User: What chemical problem does this site on Bacillaceae thioredoxin pose for a nanobody?

The target sequence is: MQQVTKEQLQQSNYFLYIYTPLCGTCNLAKSMLLKMEQMQKQELFLEMNASLHPEFMQTYQIESVPCLLIKKDGELVEKMYAFRDVANIYQHLIMHRPELFSFQ

The starting nanobody is: ELQLVESGGGLVQAGGSLTVSCAASGFTLGSSNNGWSRQAPGKERELVAAITSDGNTLYADTVKGRFTISRDNAKNTLYLQMNSLKPEDTAMYYCAKYEKRGGRTILYWGQGTQVTVSG

The predicted pose of the binder on its target:
């Protein structure tokens, strides 16, 4: 999972995984996202260490970590704070970006 | 009121030492993970050091052996002792609290204290 660049944050579409170091629930959430990338055989997610981006967290009103941020067509369409399982996360992604997935 | 206030920044000569402090009010630092980050002019903010609620520590490679993070739970204060300072250590230094609530972690940041290393 690649650390997000300033240029990537300017893109109209992305999935951004937001975390902190030393966070056990963050590690579990990341493992679910990595499993999804493995099953889909594609890179889907960018990651951001929230502790280094206070202005981003404030601007987009990110309440807590872990958080999966879904940007579609220049707009934030979802801030996901609940990482229940891979199937549940997949349903949220395909709802917004069905074109990215091999089987729908 | 929940606040983190950094202090102790200033001007110091290369090779010198400085301690910066972060006083917390409205919450307890010892029940959470805490850390220091810094941002130099024109650069991205970087992690400097972190300490867990259990007292385990983590340091960026650029500061290992020179900087020490510590926490005084009785004073509710986080410290960063900086030794062998270099001009490259010049930055705004920020403390952070990582508060666990259920399965989520809420972040709080201070306003920062400026450290300037001349020489």
């Amino acid at each position: 999972m690649q650390q997000v660049t300033k240029e990537q944050l300017q893109q109209s579409n992305y999935f951004l995984y937001i975390y902190t170091p030393l966070c056990g629930t963050c590690n579990l959430a990341k493992s679910m996202l990595l499993k999804m990338e493995q099953m889909q055989k594609q890179e889907l997610f960018l990651e951001m260490n929230a502790s280094l981006h206070p202005e981003f967290m404030q601007t987009y009103q990110i309440e807590s970590v872990p958080c999966l941020l879904i940007k579609k067509d220049g707009e934030l369409v979802e801030k996901m704070y609940a990482f229940r399982d891979v199937a549940n996360i997949y349903q949220h992604l395909i709802m917004h970006r069905p074109e990215l997935f091999s089987f729908q | 009121e929940l606040q983190l206030v950094e202090s102790g920044g200033g001007l110091v000569q290369a090779g010198g030492s400085l301690t910066v402090s972060c006083a917390a009010s409205g919450f307890t630092l010892g029940s959470s993970n805490n850390g220091w980050s810094r941002q130099a002019p024109g650069k991205e903010r970087e992690l400097v050091a972190a300490i867990t609620s259990d007292g385990n520590t983590l340091y960026a490679d650029t500061v290992k052996g020179r900087f020490t993070i510590s926490r005084d739970n009785a004073k509710n204060t986080l410290y960063l002792q900086m030794n062998s300072l270099k001009p490259e250590d010049t930055a705004m230094y920020y403390c952070a609290k990582y508060e666990k609530r259920g399965g989520r972690t809420i972040l709080y940041w201070g306003q920062g204290t400026q450290v300037t290393v001349s020489g």

Reply: The site consists largely of loops and helices, with nonpolar side chains interspersed among hydroxyl groups and exposed backbone. A binder has to cover the greasy parts without stranding polar groups away from water or a hydrogen-bonding partner. All structures and outcomes here are computed, and only experiments could confirm them. Numbering runs sequentially along each chain, without an antibody scheme.

User: The first step is Y98L, in CDR3. Binder Tyr98 rests against target Thr20 and Ser51. What does leucine do?

Reply: The change is predicted to be neutral, so the starting design remains the current lead. Leucine keeps the Thr20 contact and loses Ser51, which suggests that a nonpolar side chain can do much of the ring's work.

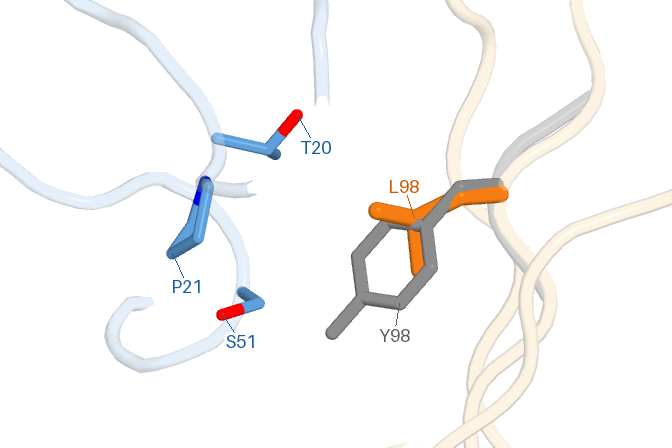
Y98L beside target Thr20, Pro21 and Ser51, with the old side chain gray, the new one orange and target residues blue. These views use one predicted model apiece and draw its polar contacts as dashes; the discussion ignores those that don't recur across predictions.

User: What about R104M? Arg104 in CDR3 forms a salt bridge with target Glu63, hydrogen-bonds to Ser64, and lies against Ser64 and Tyr81.

Reply: It ranks far lower, and the prediction cannot place the nanobody reliably. Methionine has neither arginine's charge nor its hydrogen-bond donors, on which this version of the binder may depend.

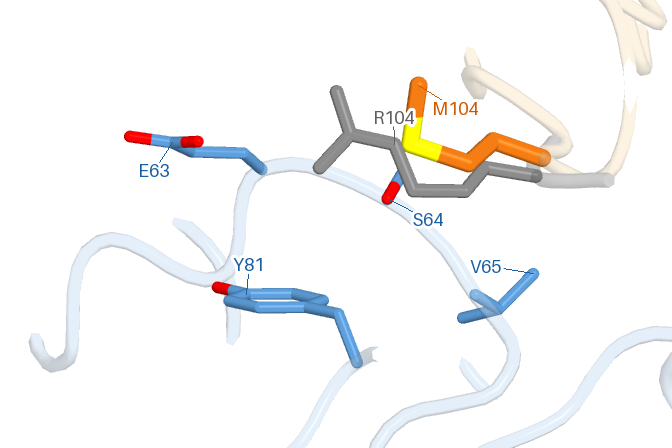
R104M with target Glu63, Ser64, Val65 and Tyr81.

User: In CDR1, Asn33 hydrogen-bonds to the backbone of target Leu22. How does N33F fare?

Reply: Predicted affinity falls sharply, and no dependable binding geometry emerges. Phenylalanine cannot supply that hydrogen bond, and its ring may also be too large for the space.

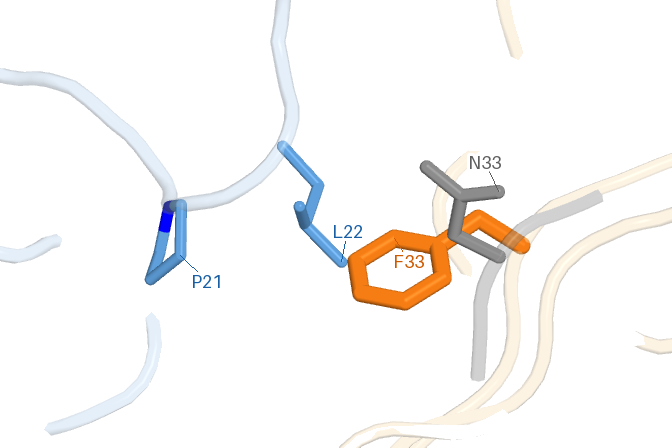
N33F near target Pro21 and Leu22.

User: Suppose G103Y and R104A come together. The backbone of binder Gly103 hydrogen-bonds to target Thr25, and Arg104 has the contacts already described.

Reply: The pair comes out ahead and becomes the current lead. Tyr103 keeps the backbone bond and adds packing against target Thr25 and Pro66, while Ala104 gives up the salt bridge and only grazes Ser64 and Val65. The ring plausibly outweighs that loss, though this step alone cannot separate the two changes.

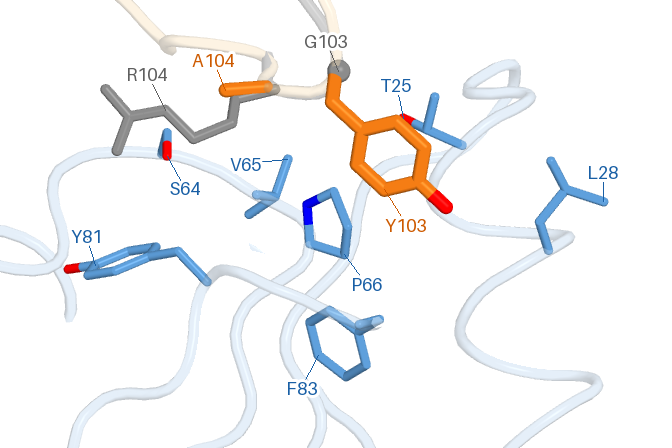
G103Y and R104A with target Thr25, Ser64, Val65, Pro66 and Tyr81.

User: Thr52 in CDR2 sits against target Leu22. What happens with T52I?

Reply: The modelled interface deteriorates. Isoleucine scarcely reaches Leu22, and contacts shift elsewhere. Binder Ala50 and Tyr98 pick up Leu22, and binder Thr105 meets target Cys23, but binder Leu107 loses target Thr20 and Ser51, and binder Trp109 also loses Ser51. The larger side chain seems to alter how the whole nanobody sits.

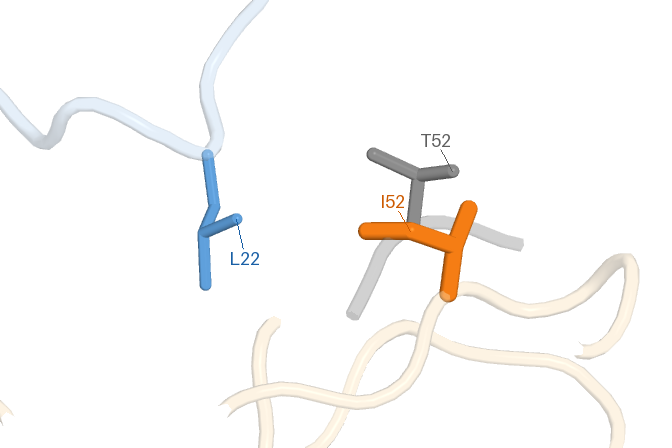
T52I beside target Leu22.

User: And L107R? Leu107 in CDR3 nestles among target Thr20, Ala50, Ser51 and Val65.

Reply: That variant comes out far behind, with no trustworthy model of the complex. A long, charged side chain is probably costly to bury in this uncharged patch.

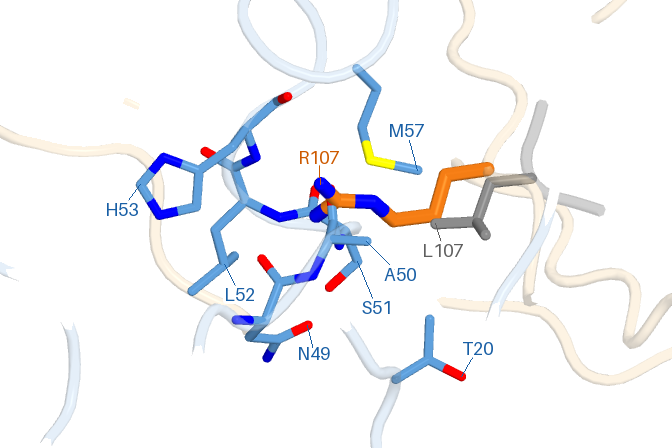
L107R laid onto the earlier design's pose, near target Thr20, Ala50, Ser51 and Met57.

User: Y98H puts a different ring where binder Tyr98 meets target Thr20 and Ser51. How does it rank?

Reply: It ranks lower than the current lead. Histidine retains only Thr20. Leucine does the same without a predicted penalty, so the lost Ser51 contact is an incomplete explanation, and histidine's greater polarity may matter.

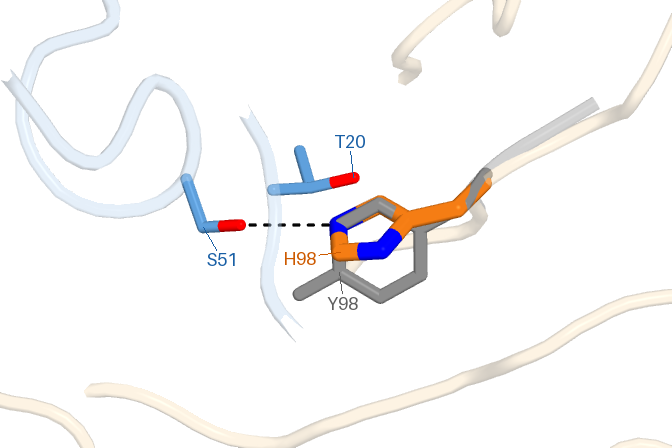
Y98H with target Thr20 and Ser51.

User: What does Y103G do? Binder Tyr103 lies against target Thr25 and Pro66, with a backbone hydrogen bond to Thr25.

Reply: Predicted affinity falls steeply. Glycine preserves the hydrogen bond but loses the packing. Because binder Ala104 stays in place, this step isolates the tyrosine side chain and supports the idea that it drives the earlier pair's gain.

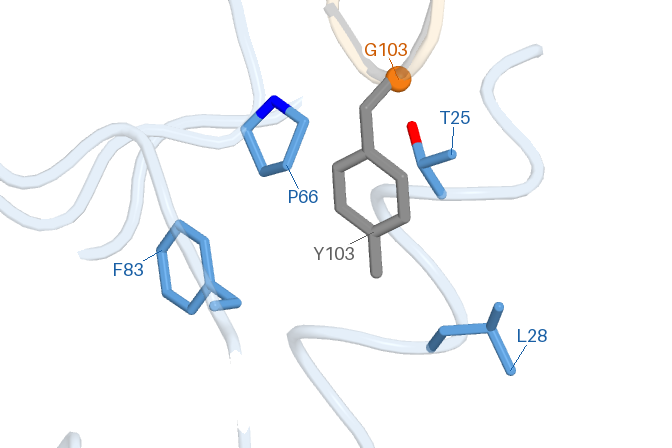
Y103G with target Thr25, Leu28, Pro66 and Phe83.

User: Leu29 in CDR1 has no consistent contact with the target. What is the prediction for L29S?

Reply: It is predicted to be beneficial and joins the current lead. Ser29 has no consistent contact either, but binder Leu47 now meets target Pro21, and binder Ile106 meets target Ser64. An indirect effect on loop shape is possible, though the contacts do not establish a cause.

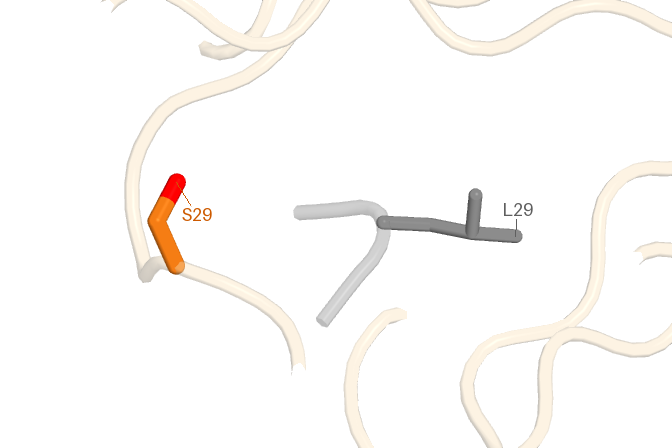
L29S with the old binder laid onto the new pose and no target residue close enough to draw.

User: With Ile106 in CDR3 now touching target Ser64, how does I106E go?

Reply: It ranks far lower, and the binding arrangement becomes uncertain. Glutamate replaces a nonpolar surface with a negative charge near target Glu63, so repulsion is one plausible cause.

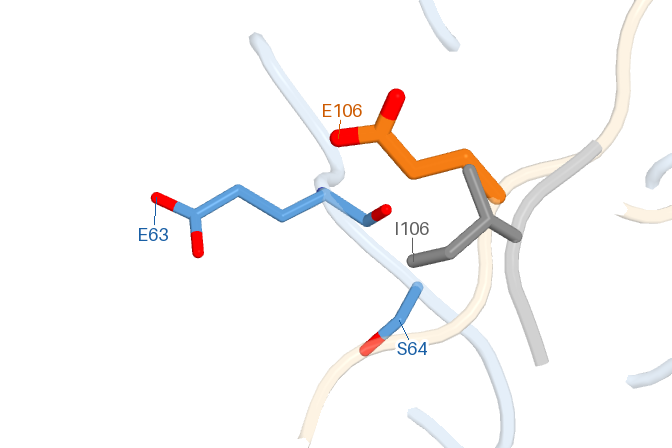
I106E laid onto the earlier design's pose, beside target Glu63 and Ser64.

User: Consider A50I with T105L. Binder Ala50, in CDR2, brushes target Leu22. Thr105, in CDR3, rests on target Val65, and their backbones share a hydrogen bond.

Reply: Together they are predicted to be strongly deleterious. Ile50 reaches target Pro21 and Leu22, Leu105 adds target Cys23 while keeping its Val65 interactions, and binder Tyr98 gains a hydrogen bond to target Ser51. However, binder Leu47, Tyr103 and Leu107 lose target Pro21, Pro66 and Ser51, respectively. The added bulk may displace useful packing, but neither change can be blamed alone.

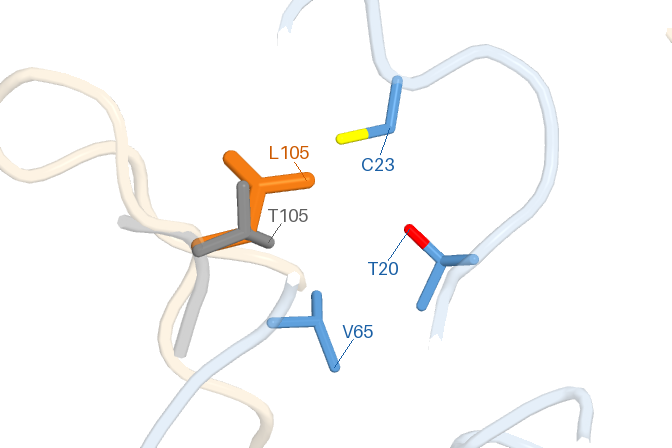
T105L with target Thr20, Cys23 and Val65.

User: Leu58 in CDR2 also leans on target Leu22. What about L58Y?

Reply: The ranking is essentially unchanged, so the current lead keeps leucine. Tyrosine touches the same Leu22, and its ring and hydroxyl apparently add little.

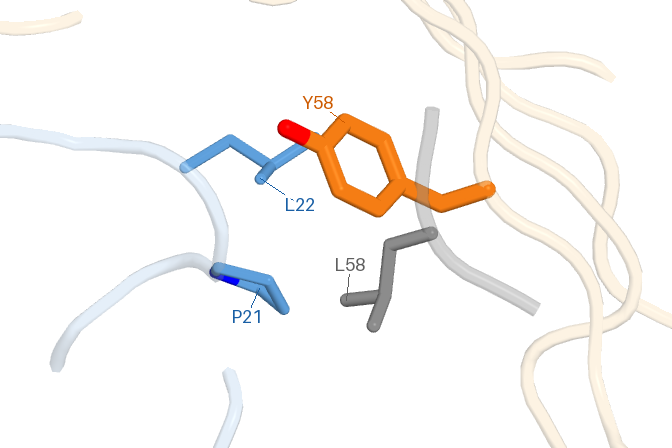
L58Y near target Pro21 and Leu22.

User: L107Q puts an uncharged amide where binder Leu107 contacts target Thr20, Ala50, Ser51 and Val65. What follows?

Reply: Predicted affinity falls a long way, and the model finds no convincing placement. Since glutamine and arginine both fare badly, charge alone is unlikely to be the issue. This patch appears to need a hydrophobic occupant.

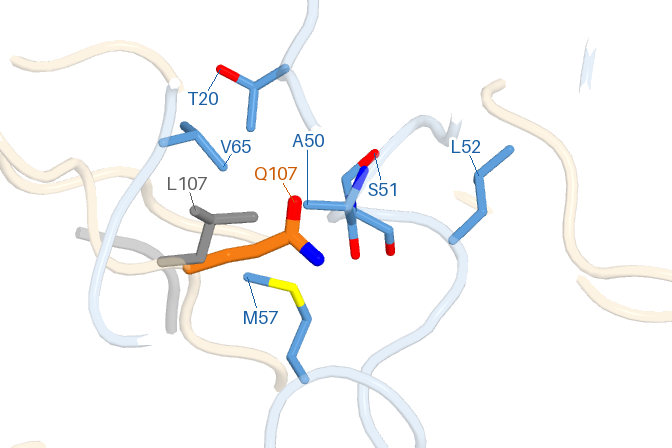
L107Q laid onto the earlier design's pose, among target Thr20, Ala50, Ser51 and Val65.

User: Binder Ala104 only skims target Ser64 and Val65. How does A104V compare?

Reply: The modelled interface deteriorates markedly. Valine settles against Ser64, but binder Tyr103 loses its packing with target Thr25 and Pro66, and binder Leu47 leaves target Pro21. A side chain that branches close to the backbone may push the neighboring tyrosine out of position.

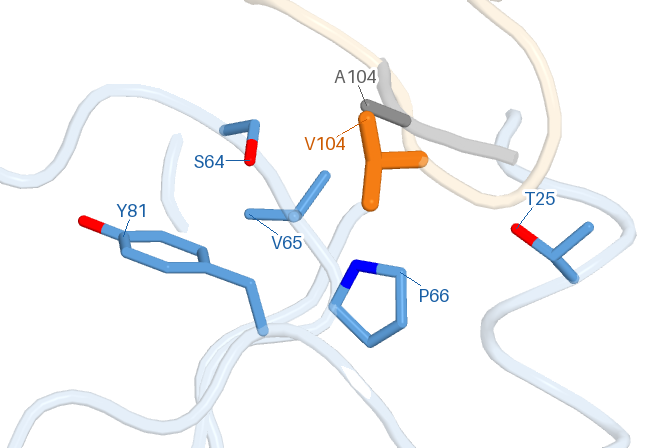
A104V with target Thr25, Ser64, Val65, Pro66 and Tyr81.

User: What about Y103A with A104M? That replaces the binder's ring on target Thr25 and Pro66, along with the methyl group near Ser64 and Val65.

Reply: This pair comes out behind in the prediction. Ala103 keeps only the backbone bond to Thr25, and Met104 lies against Ser64. Losing the ring is a likely cost, given Y103G, although methionine's own effect is not isolated here.

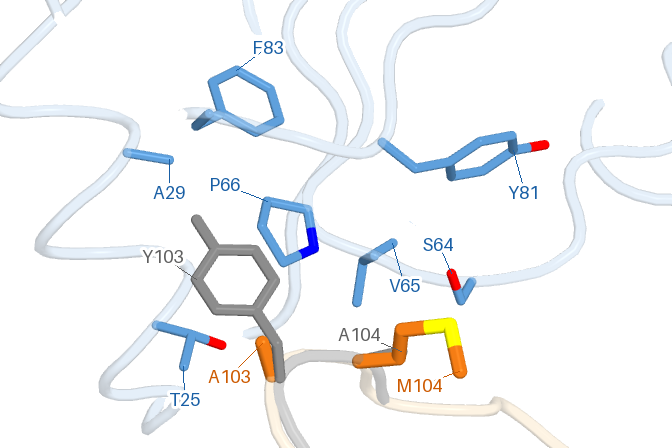
Y103A and A104M with target Thr25, Ser64, Val65, Pro66 and Tyr81.

User: How does A50V fare, given binder Ala50's light touch on target Leu22?

Reply: Predicted affinity rises, and this variant becomes the current lead. Val50 fits against target Pro21 and Leu22, and binder Tyr98 gains a hydrogen bond to target Ser51, although binder Leu47 loses Pro21. Valine seems to fill a small gap while sparing the CDR3 packing that A50I with T105L disturbs.

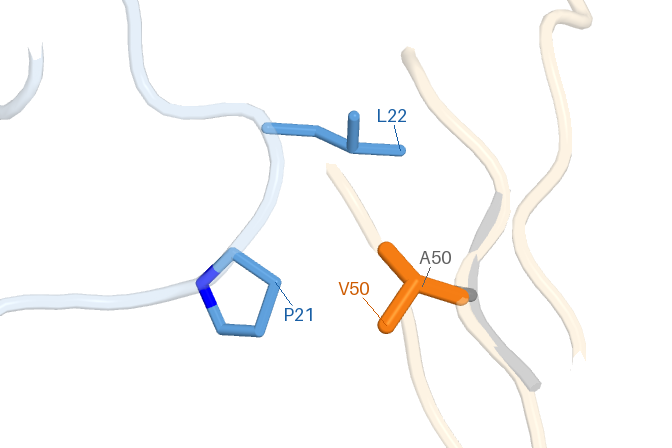
A50V beside target Pro21 and Leu22.

User: And A104T, where the binder's alanine just reaches target Ser64 and Val65?

Reply: It ranks far lower. Threonine makes only glancing contact with target Ser64, Val65 and Tyr81, and binder Tyr103 loses its packing against target Thr25. Threonine branches as valine does, so both may unsettle the tyrosine in a similar way.

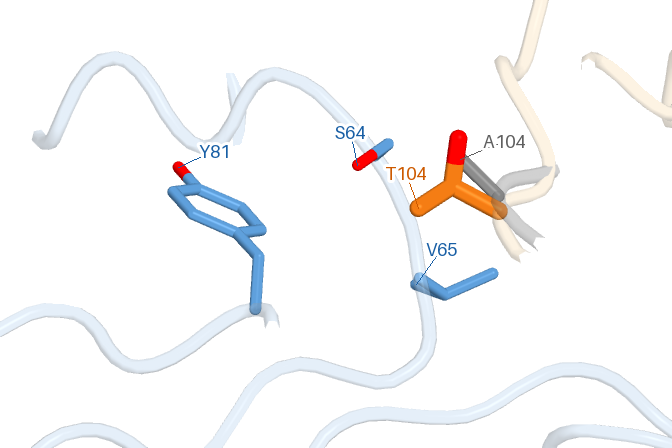
A104T with target Ser64, Val65 and Tyr81.

User: What does N33V do, where binder Asn33 hydrogen-bonds to the backbone of target Leu22?

Reply: It is predicted to be deleterious. Valine makes only faint contact with Leu22, and binder Ile106 loses target Ser64. Like phenylalanine, valine has no side-chain hydrogen-bonding group, which points to the asparagine amide as the useful feature.

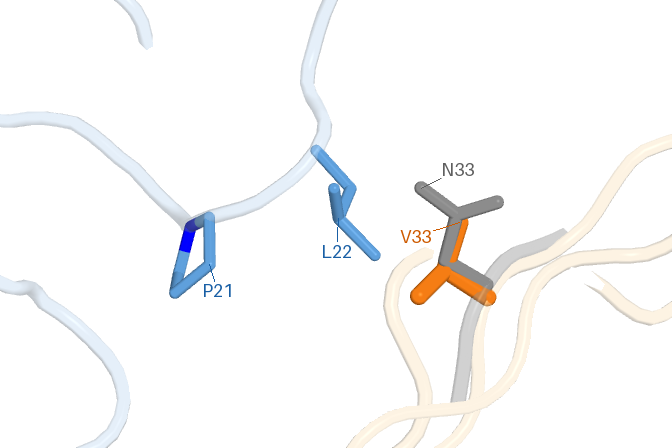
N33V near target Pro21 and Leu22.

User: Which design ranks highest overall?

Reply: The one carrying L29S, A50V, G103Y and R104A. It ranks far higher than the start, and its interface is predicted with confidence.

Its sequence is: ELQLVESGGGLVQAGGSLTVSCAASGFTSGSSNNGWSRQAPGKERELVAVITSDGNTLYADTVKGRFTISRDNAKNTLYLQMNSLKPEDTAMYYCAKYEKRGYATILYWGQGTQVTVSG

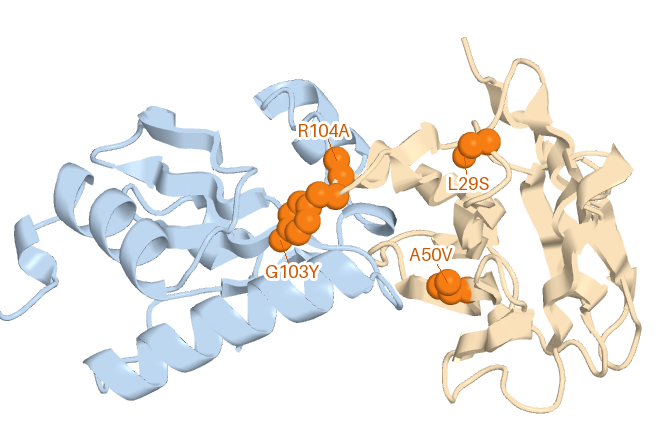
The whole final complex, with the target pale blue, the binder pale orange and the side chains that differ from the start as orange spheres.

User: So what does this target want from a binder?

Reply: The predictions favor closely fitted nonpolar packing around hydrogen bonds that involve the backbone. In CDR3, that means an aromatic Tyr103 over target Thr25 and Pro66, a small Ala104 beside it, and a hydrophobic Leu107 among target Thr20, Ala50, Ser51 and Val65. Binder Thr105 pairs its backbone with target Val65, and binder Ile106 covers target Ser64.

Around target Pro21 and Leu22, they favor the binder's Asn33 amide for the backbone bond, with modestly sized Val50 and Thr52 for packing. Binder positions 58 and 98 accept either leucine or tyrosine in the designs compared. The framework also takes part in the model, with Trp109 on target Ser51, Pro54 and Met57, Arg45 on target Leu52 and Pro54, and Glu44 on target Lys6, though no step tests these.

The predictions disfavor polar or charged residues at binder position 107, glutamate at 106, histidine at 98, isoleucine at 52, nonpolar replacements at 33, and Ile50 combined with Leu105. They also argue against removing the ring at 103 or placing valine or threonine at 104. Added bulk appears to help only when the packing around it largely stays in place.